Engineer: How does a small protein grip exposed hydrophobic side chains with charged ones scattered around them? That is the problem posed by this site on a CopG domain-containing ribbon-helix-helix protein from a Deltaproteobacteria bacterium.

The target: MRSTAVTARLKTELLREIQEIAEEESIDRSSAIQRLLQIGLKEYKMEKALNLYRNGKVTLWKAAELAGVSLREMMEAIKARDIPYQYDLEALEEYVTELLAKRKTIDT

The starting 76-residue minibinder: STKEAKNILIELLNENGYPEIAELVASDDYEEAKEALKRTIKLLKSEEGKKLIEFLGEQGYDIVAITEGYAEYVAQ

Folding the sequences together gives this model.
Amino acid sequence: MRSTAVTARLKTELLREIQEIAEEESIDRSSAIQRLLQIGLKEYKMEKALNLYRNGKVTLWKAAELAGVSLREMMEAIKARDIPYQYDLEALEEYVTELLAKRKTIDT
Amino acid sequence: STKEAKNILIELLNENGYPEIAELVASDDYEEAKEALKRTIKLLKSEEGKKLIEFLGEQGYDIVAITEGYAEYVAQ
Repeated sequence: MRSTAVTARLKTELLREIQEIAEEESIDRSSAIQRLLQIGLKEYKMEKALNLYRNGKVTLWKAAELAGVSLREMMEAIKARDIPYQYDLEALEEYVTELLAKRKTIDT
Repeated sequence: STKEAKNILIELLNENGYPEIAELVASDDYEEAKEALKRTIKLLKSEEGKKLIEFLGEQGYDIVAITEGYAEYVAQ
């Protein structure tokens, strides 16, 4: 519904591939570009979340939130890429203690 | 979602021989949920739990992160 026109220079080879996709899908070039950008943004968010997870910066739960996917989808993505499972049980225990202490304060 | 983490945790505990803990997770009672978290963390820190973590990790399940998500569900 709400849209804005933007201009970008595309390499000739890339534009040719986009035109082939538009023809295959029976849509106009503008629609093909929009679909491809949506796919690319989804993949970009996923790869960013996976890199943060691989580097120990976020948990799986937070990675799923950042990628905009379900927890199960995030687990499947990590398994598909053979990313090492990371955990710290002492950190988990500390975090849970802090979480429950905060809830108690908010509820009073 | 944190509710997804709760549901997955129930499934994993039931499937891997801890139905008593799974029942506490499923109850939605805050005191039972705190007990479920305590027992789950104690389980994960045990030698059996470390084997379970690795077994589930091979299947693509990060039960530690799932437990974290359940804790966030409980704390809401």

Analyst: The target offers greasy surface at W61, L71, M75, L89, L92 and V96, with charges nearby at R72 and E93. Binder helix 5 lies across the site, flanked by helices 1, 3 and 4. All structures and binding changes here are a computational model's predictions, not measurements.

Engineer: In the opening round, would you expect A5G+G57A+I66P+T67I to loosen the binder's hold?

Analyst: No, the predicted hold tightens greatly, and this becomes the parent sequence. P66 reaches target L71 as well as M75, A57 adds contact with target Y85, and I67 meets target L92 without threonine's hydroxyl. G5 only grazes the target. Binder A65 gains target W61 and L71, though binder Y61 loses its hydrogen bond to target R72. Better hydrophobic coverage is a plausible cause, but no single substitution can take the credit.

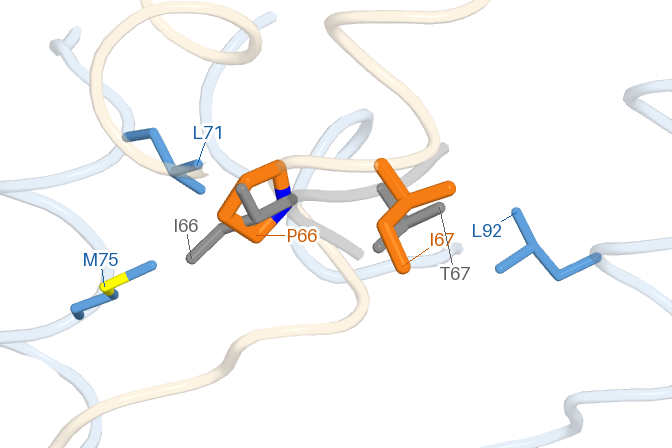
I66P and T67I beside target L71, M75 and L92, with old side chains gray, new ones orange and target residues blue. These views use one predicted model apiece and draw its polar contacts as dashes; the discussion ignores those that don't recur across predictions.

Engineer: Evaluate E11K+G60E: better binder, worse or equivalent?

Analyst: A far worse binder, by prediction. E60 gains a salt bridge to target K79, but K11 gives up the one to target R72, probably because two positive charges repel. The new pairing does not rescue the variant.

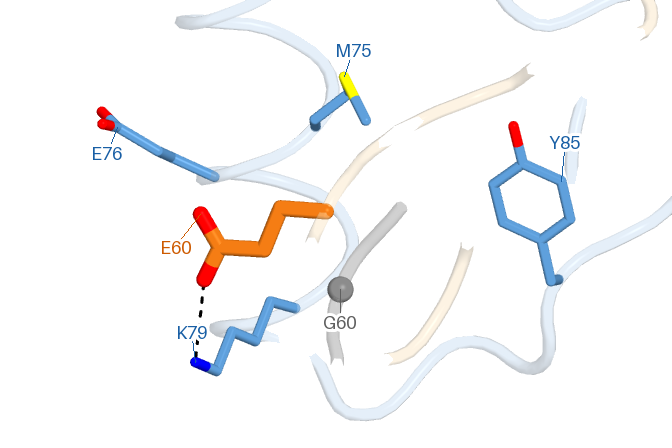
G60E with target M75, E76, K79 and Y85.

Engineer: What impact does L44S+E72F have on binding strength?

Analyst: Computed strength falls sharply. Binder E72 hydrogen-bonds to target W61 and Y95; phenylalanine still touches W61 but can make neither bond. S44 stays against target L89, though with a smaller, polar side chain. Either change could be costly.

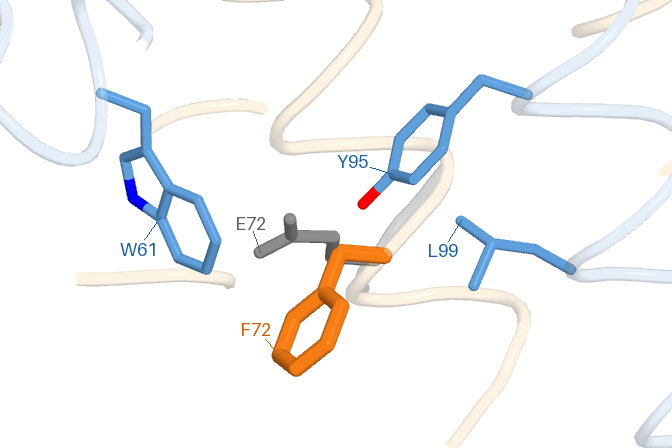
E72F with target W61, Y95 and L99.

Engineer: Does I53M+P66I+I67V+E68Q bind more tightly than the parent sequence?

Analyst: No, predicted binding is weaker. Q68 stays against target W61 and Y95 but lacks glutamate's hydrogen bond to target T59, and I66 loses target L71. M53 and V67 keep their partners, target Y87 and L92. The lost contacts may explain the decline.

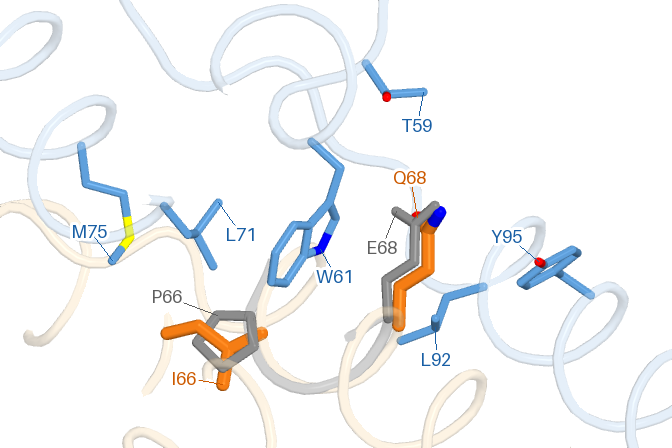
E68Q and P66I with target T59, W61, L71, M75, L92 and Y95.

Engineer: Does K34F+K45R+Q59D+E68I gain or lose affinity?

Analyst: It loses a great deal of predicted affinity, with no reliable placement on the target. Isoleucine cannot replace binder E68's hydrogen bond to target T59. The variant also alters K34, against target L100, K45, paired with target E90 and E93, and the peripheral Q59, so the cause is unresolved.

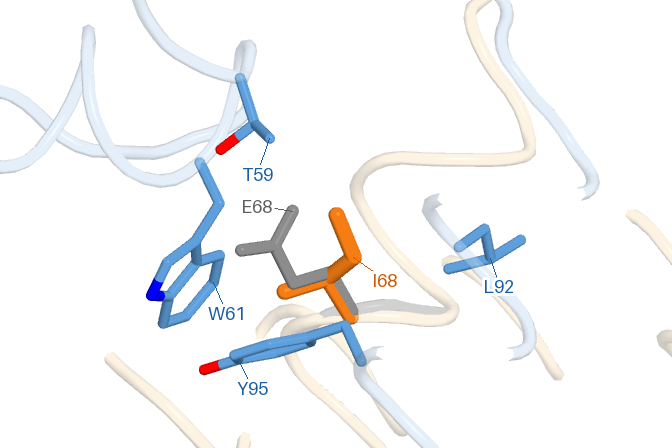
E68I with target T59, W61, L92 and Y95.

Engineer: Briefly, what is the expected effect of Y30E+K45N+E68N+A71L?

Analyst: Much diminished binding is expected, and the docking is uncertain. N45 lacks the charge for those salt bridges, N68 may fall short of target T59, and L71 could crowd target V96 where alanine fits. E30 also removes the ring lying against target R103.

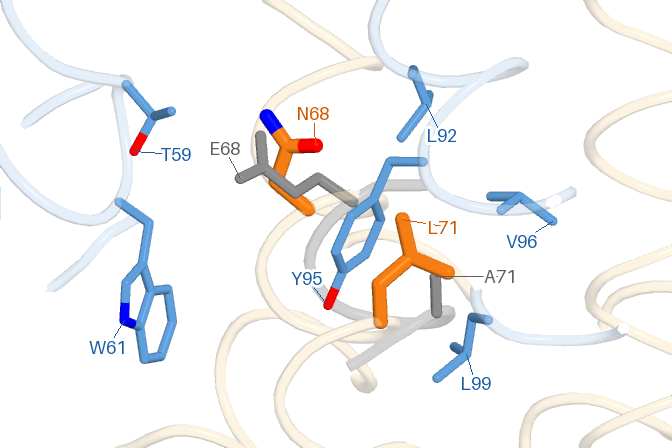
E68N and A71L with target T59, W61, L92, Y95, V96 and L99.

Engineer: Would you expect Y30Q+D62I+V64M+I67V to loosen the hold?

Analyst: Yes, the modelled hold loosens greatly, leaving no trustworthy arrangement. In the parent sequence, loop residue D62 meets target L60, M75 and Y85, while V64 and I67 cover target Y87, L89 and L92. Reshaping these neighbours together may spoil the fit, and Y30's ring goes too.

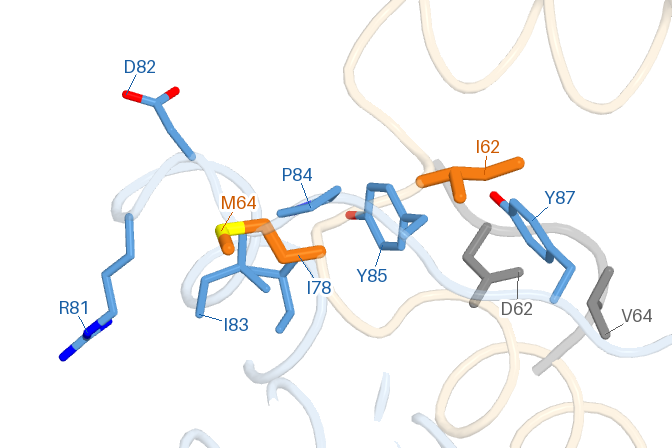
D62I and V64M laid onto the parent sequence's pose, with target I78, R81, D82, I83, P84, Y85 and Y87.

Engineer: Is E4F+L44I better, worse or equivalent?

Analyst: Far worse in the prediction. Binder E4, in helix 1, hydrogen-bonds to the backbone of target L71 and R72. Phenylalanine has no acceptor to offer and finds no lasting contact. I44 still meets target L89, so the lost polar anchor is the likelier cause.

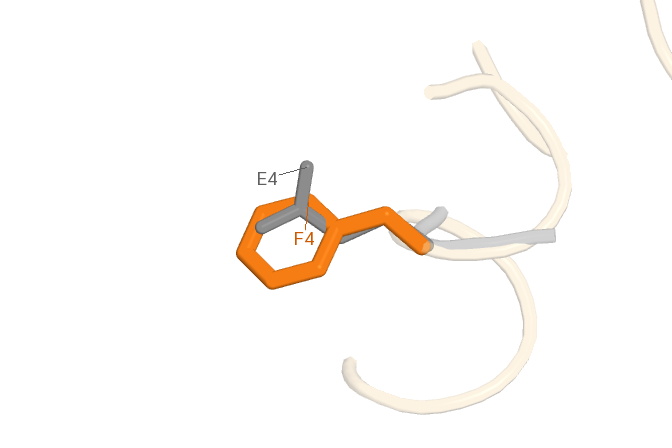
E4F with the old binder laid onto the new pose and no target residue near enough to draw.

Engineer: How does E11F+V64M affect binding strength?

Analyst: Predicted strength drops steeply. M64 retains valine's partners, target Y87 and L89, while F11 abandons the salt bridge to target R72. Lysine loses that bridge too, which suggests that binder position 11 needs its negative charge.

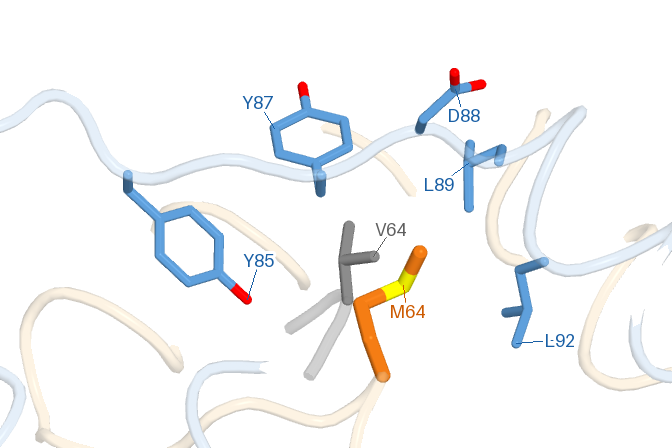
V64M with target Y85, Y87, D88, L89 and L92.

Engineer: Does L44H+I53V+V64N+A71S bind more tightly than the parent sequence?

Analyst: No, computed binding is far weaker, with no dependable binding mode. Three substitutions put polar groups where the binder meets target L89, Y87 and V96, and V53 shortens another side chain facing Y87. Burying polar groups without partners could account for it.

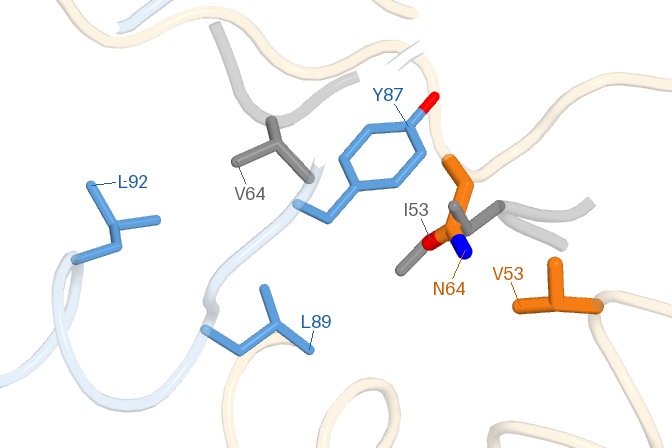
V64N and I53V laid onto the parent sequence's pose, with target Y87, L89 and L92.

Engineer: Is affinity gained or lost with K45I+Y61I+V74L+A75L?

Analyst: Much of the predicted affinity is lost. I45 cannot form salt bridges with target E90 and E93, and I61 loses even tyrosine's light touch on target M75. L74 only brushes target K104, and L75 meets target L99 just as alanine does. The added bulk apparently does not repay the lost charge pairing.

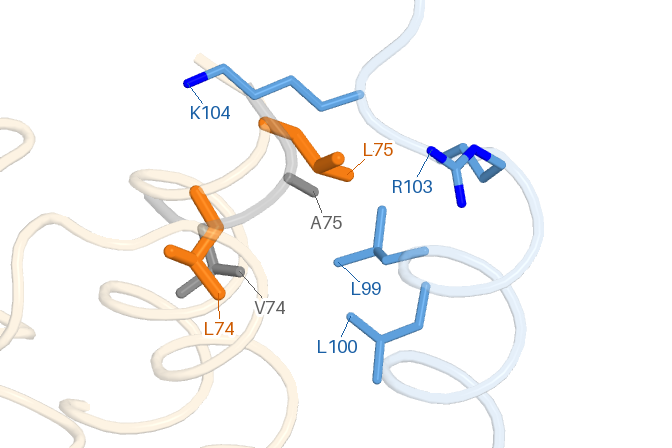
A75L and V74L with target L99, L100, R103 and K104.

Engineer: What effect is expected from I41V+A65L?

Analyst: Binding is expected to diminish greatly, and the complex cannot be placed with confidence. Binder A65 nestles among target L60, W61 and L71, probably leaving no room for leucine. V41 also trims a side chain facing target E93 and V96.

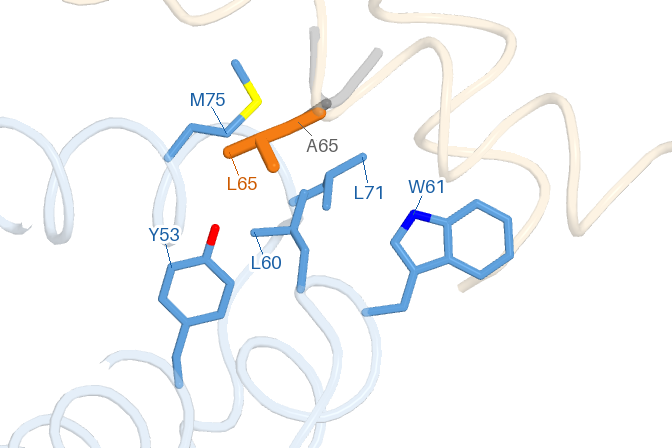
A65L with target Y53, L60, W61, L71 and M75.

Engineer: Would you expect Y30V+I53Y+A71V+A75M to loosen the hold?

Analyst: Yes, the predicted hold is far looser, and the orientation is unclear. Binder A71 and A75 sit against target V96 and L99, so enlarging them may push helix 5 away. The ring lost beside target R103 and the one added near target Y87 could also contribute.

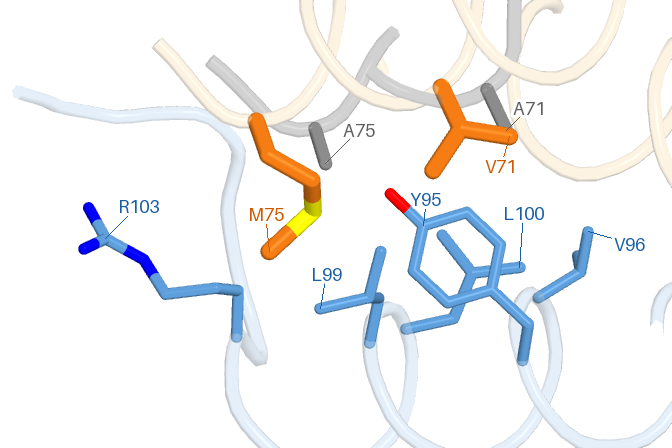
A75M and A71V with target Y95, V96, L99, L100 and R103.

Engineer: How do you rate R39Q+I53K: better, worse or equivalent?

Analyst: A better binder, by prediction, and it becomes the parent sequence. K53 keeps the contact with target Y87, presumably through its hydrocarbon stem, and position 39 has no stable contact before or after. Elsewhere, binder E72 gains a salt bridge to target K62 and binder Y61 settles against target M75, while contacts from binder I41 to target V96 and binder E72 to target L99 lapse. The substituted residues' own contacts do not explain the gain.

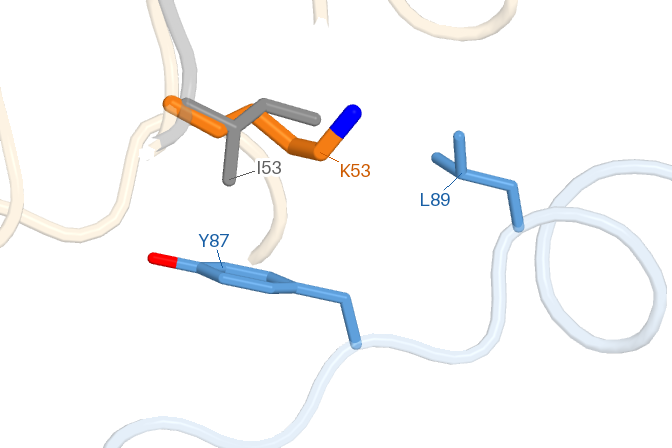
I53K with target Y87 and L89.

Engineer: What does E4R+E58D do to binding strength?

Analyst: Modelled strength decreases heavily, and no convincing complex emerges. Binder E58 has no regular partner, so suspicion falls on position 4. Like phenylalanine, arginine cannot accept the hydrogen bonds from the target backbone, and it brings positive charge toward target R72.

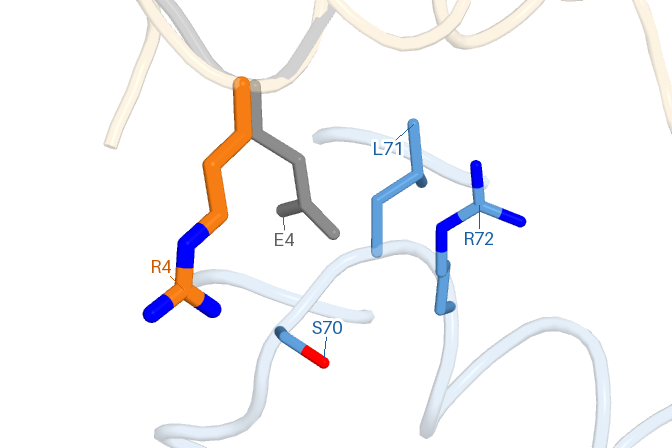
E4R with target S70, L71 and R72.

Engineer: Does P66Q+E68M bind more tightly than the parent sequence?

Analyst: No, predicted binding is far weaker, and the placement is unreliable. Q66 puts a polar group where proline meets target L71, and M68 removes the carboxylate that bonds to target T59. Every replacement of binder E68 fares worse, though always alongside other substitutions.

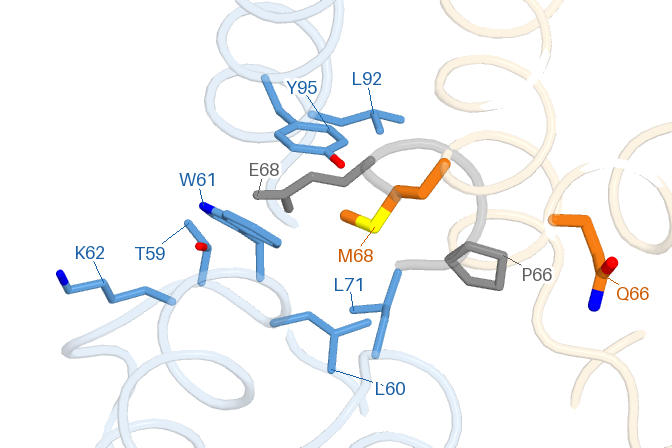
E68M and P66Q with target T59, L60, W61, K62, L71, L92 and Y95.

Engineer: Which design is best overall?

Analyst: The one carrying A5G+R39Q+I53K+G57A+I66P+T67I, with a confidently modelled interface and far better predicted binding than the start.

Its sequence: STKEGKNILIELLNENGYPEIAELVASDDYEEAKEALKQTIKLLKSEEGKKLKEFLAEQGYDIVAPIEGYAEYVAQ

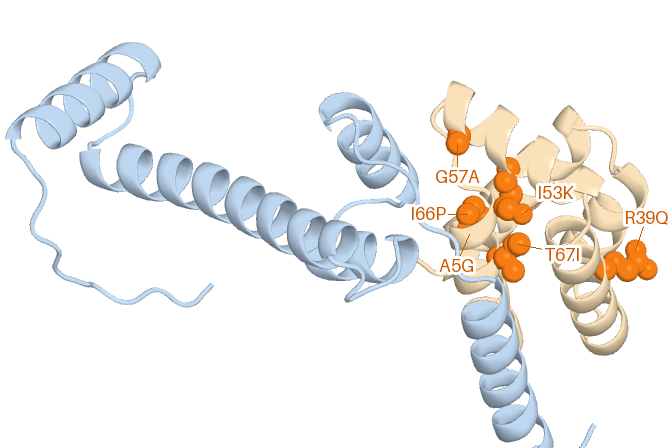
The whole final complex, with the target pale blue, the binder pale orange and side chains that differ from the start as orange spheres.

Engineer: So what does this target want from a binder?

Analyst: The predictions favor a close-fitting hydrophobic helix 5 held by specific polar contacts. On the binder, that means small alanines at 65, 71 and 75, facing target W61, V96 and L99, and nonpolar V64, P66 and I67, facing target L89, L71 and L92. Binder L44 also covers target L89, while position 53 accepts lysine against target Y87.

They also favor four binder glutamates: E4 for the target backbone at L71 and R72, E11 for target R72, E68 for target T59, and E72 for target W61, Y95 and K62. Binder K45 supplies the positive partner for target E93.

Since substitutions always come in groups, each position's role is an inference. The predictions argue against enlarging those alanines, putting polar groups against target L89, and trading the charged anchors for hydrophobic bulk or the opposite charge.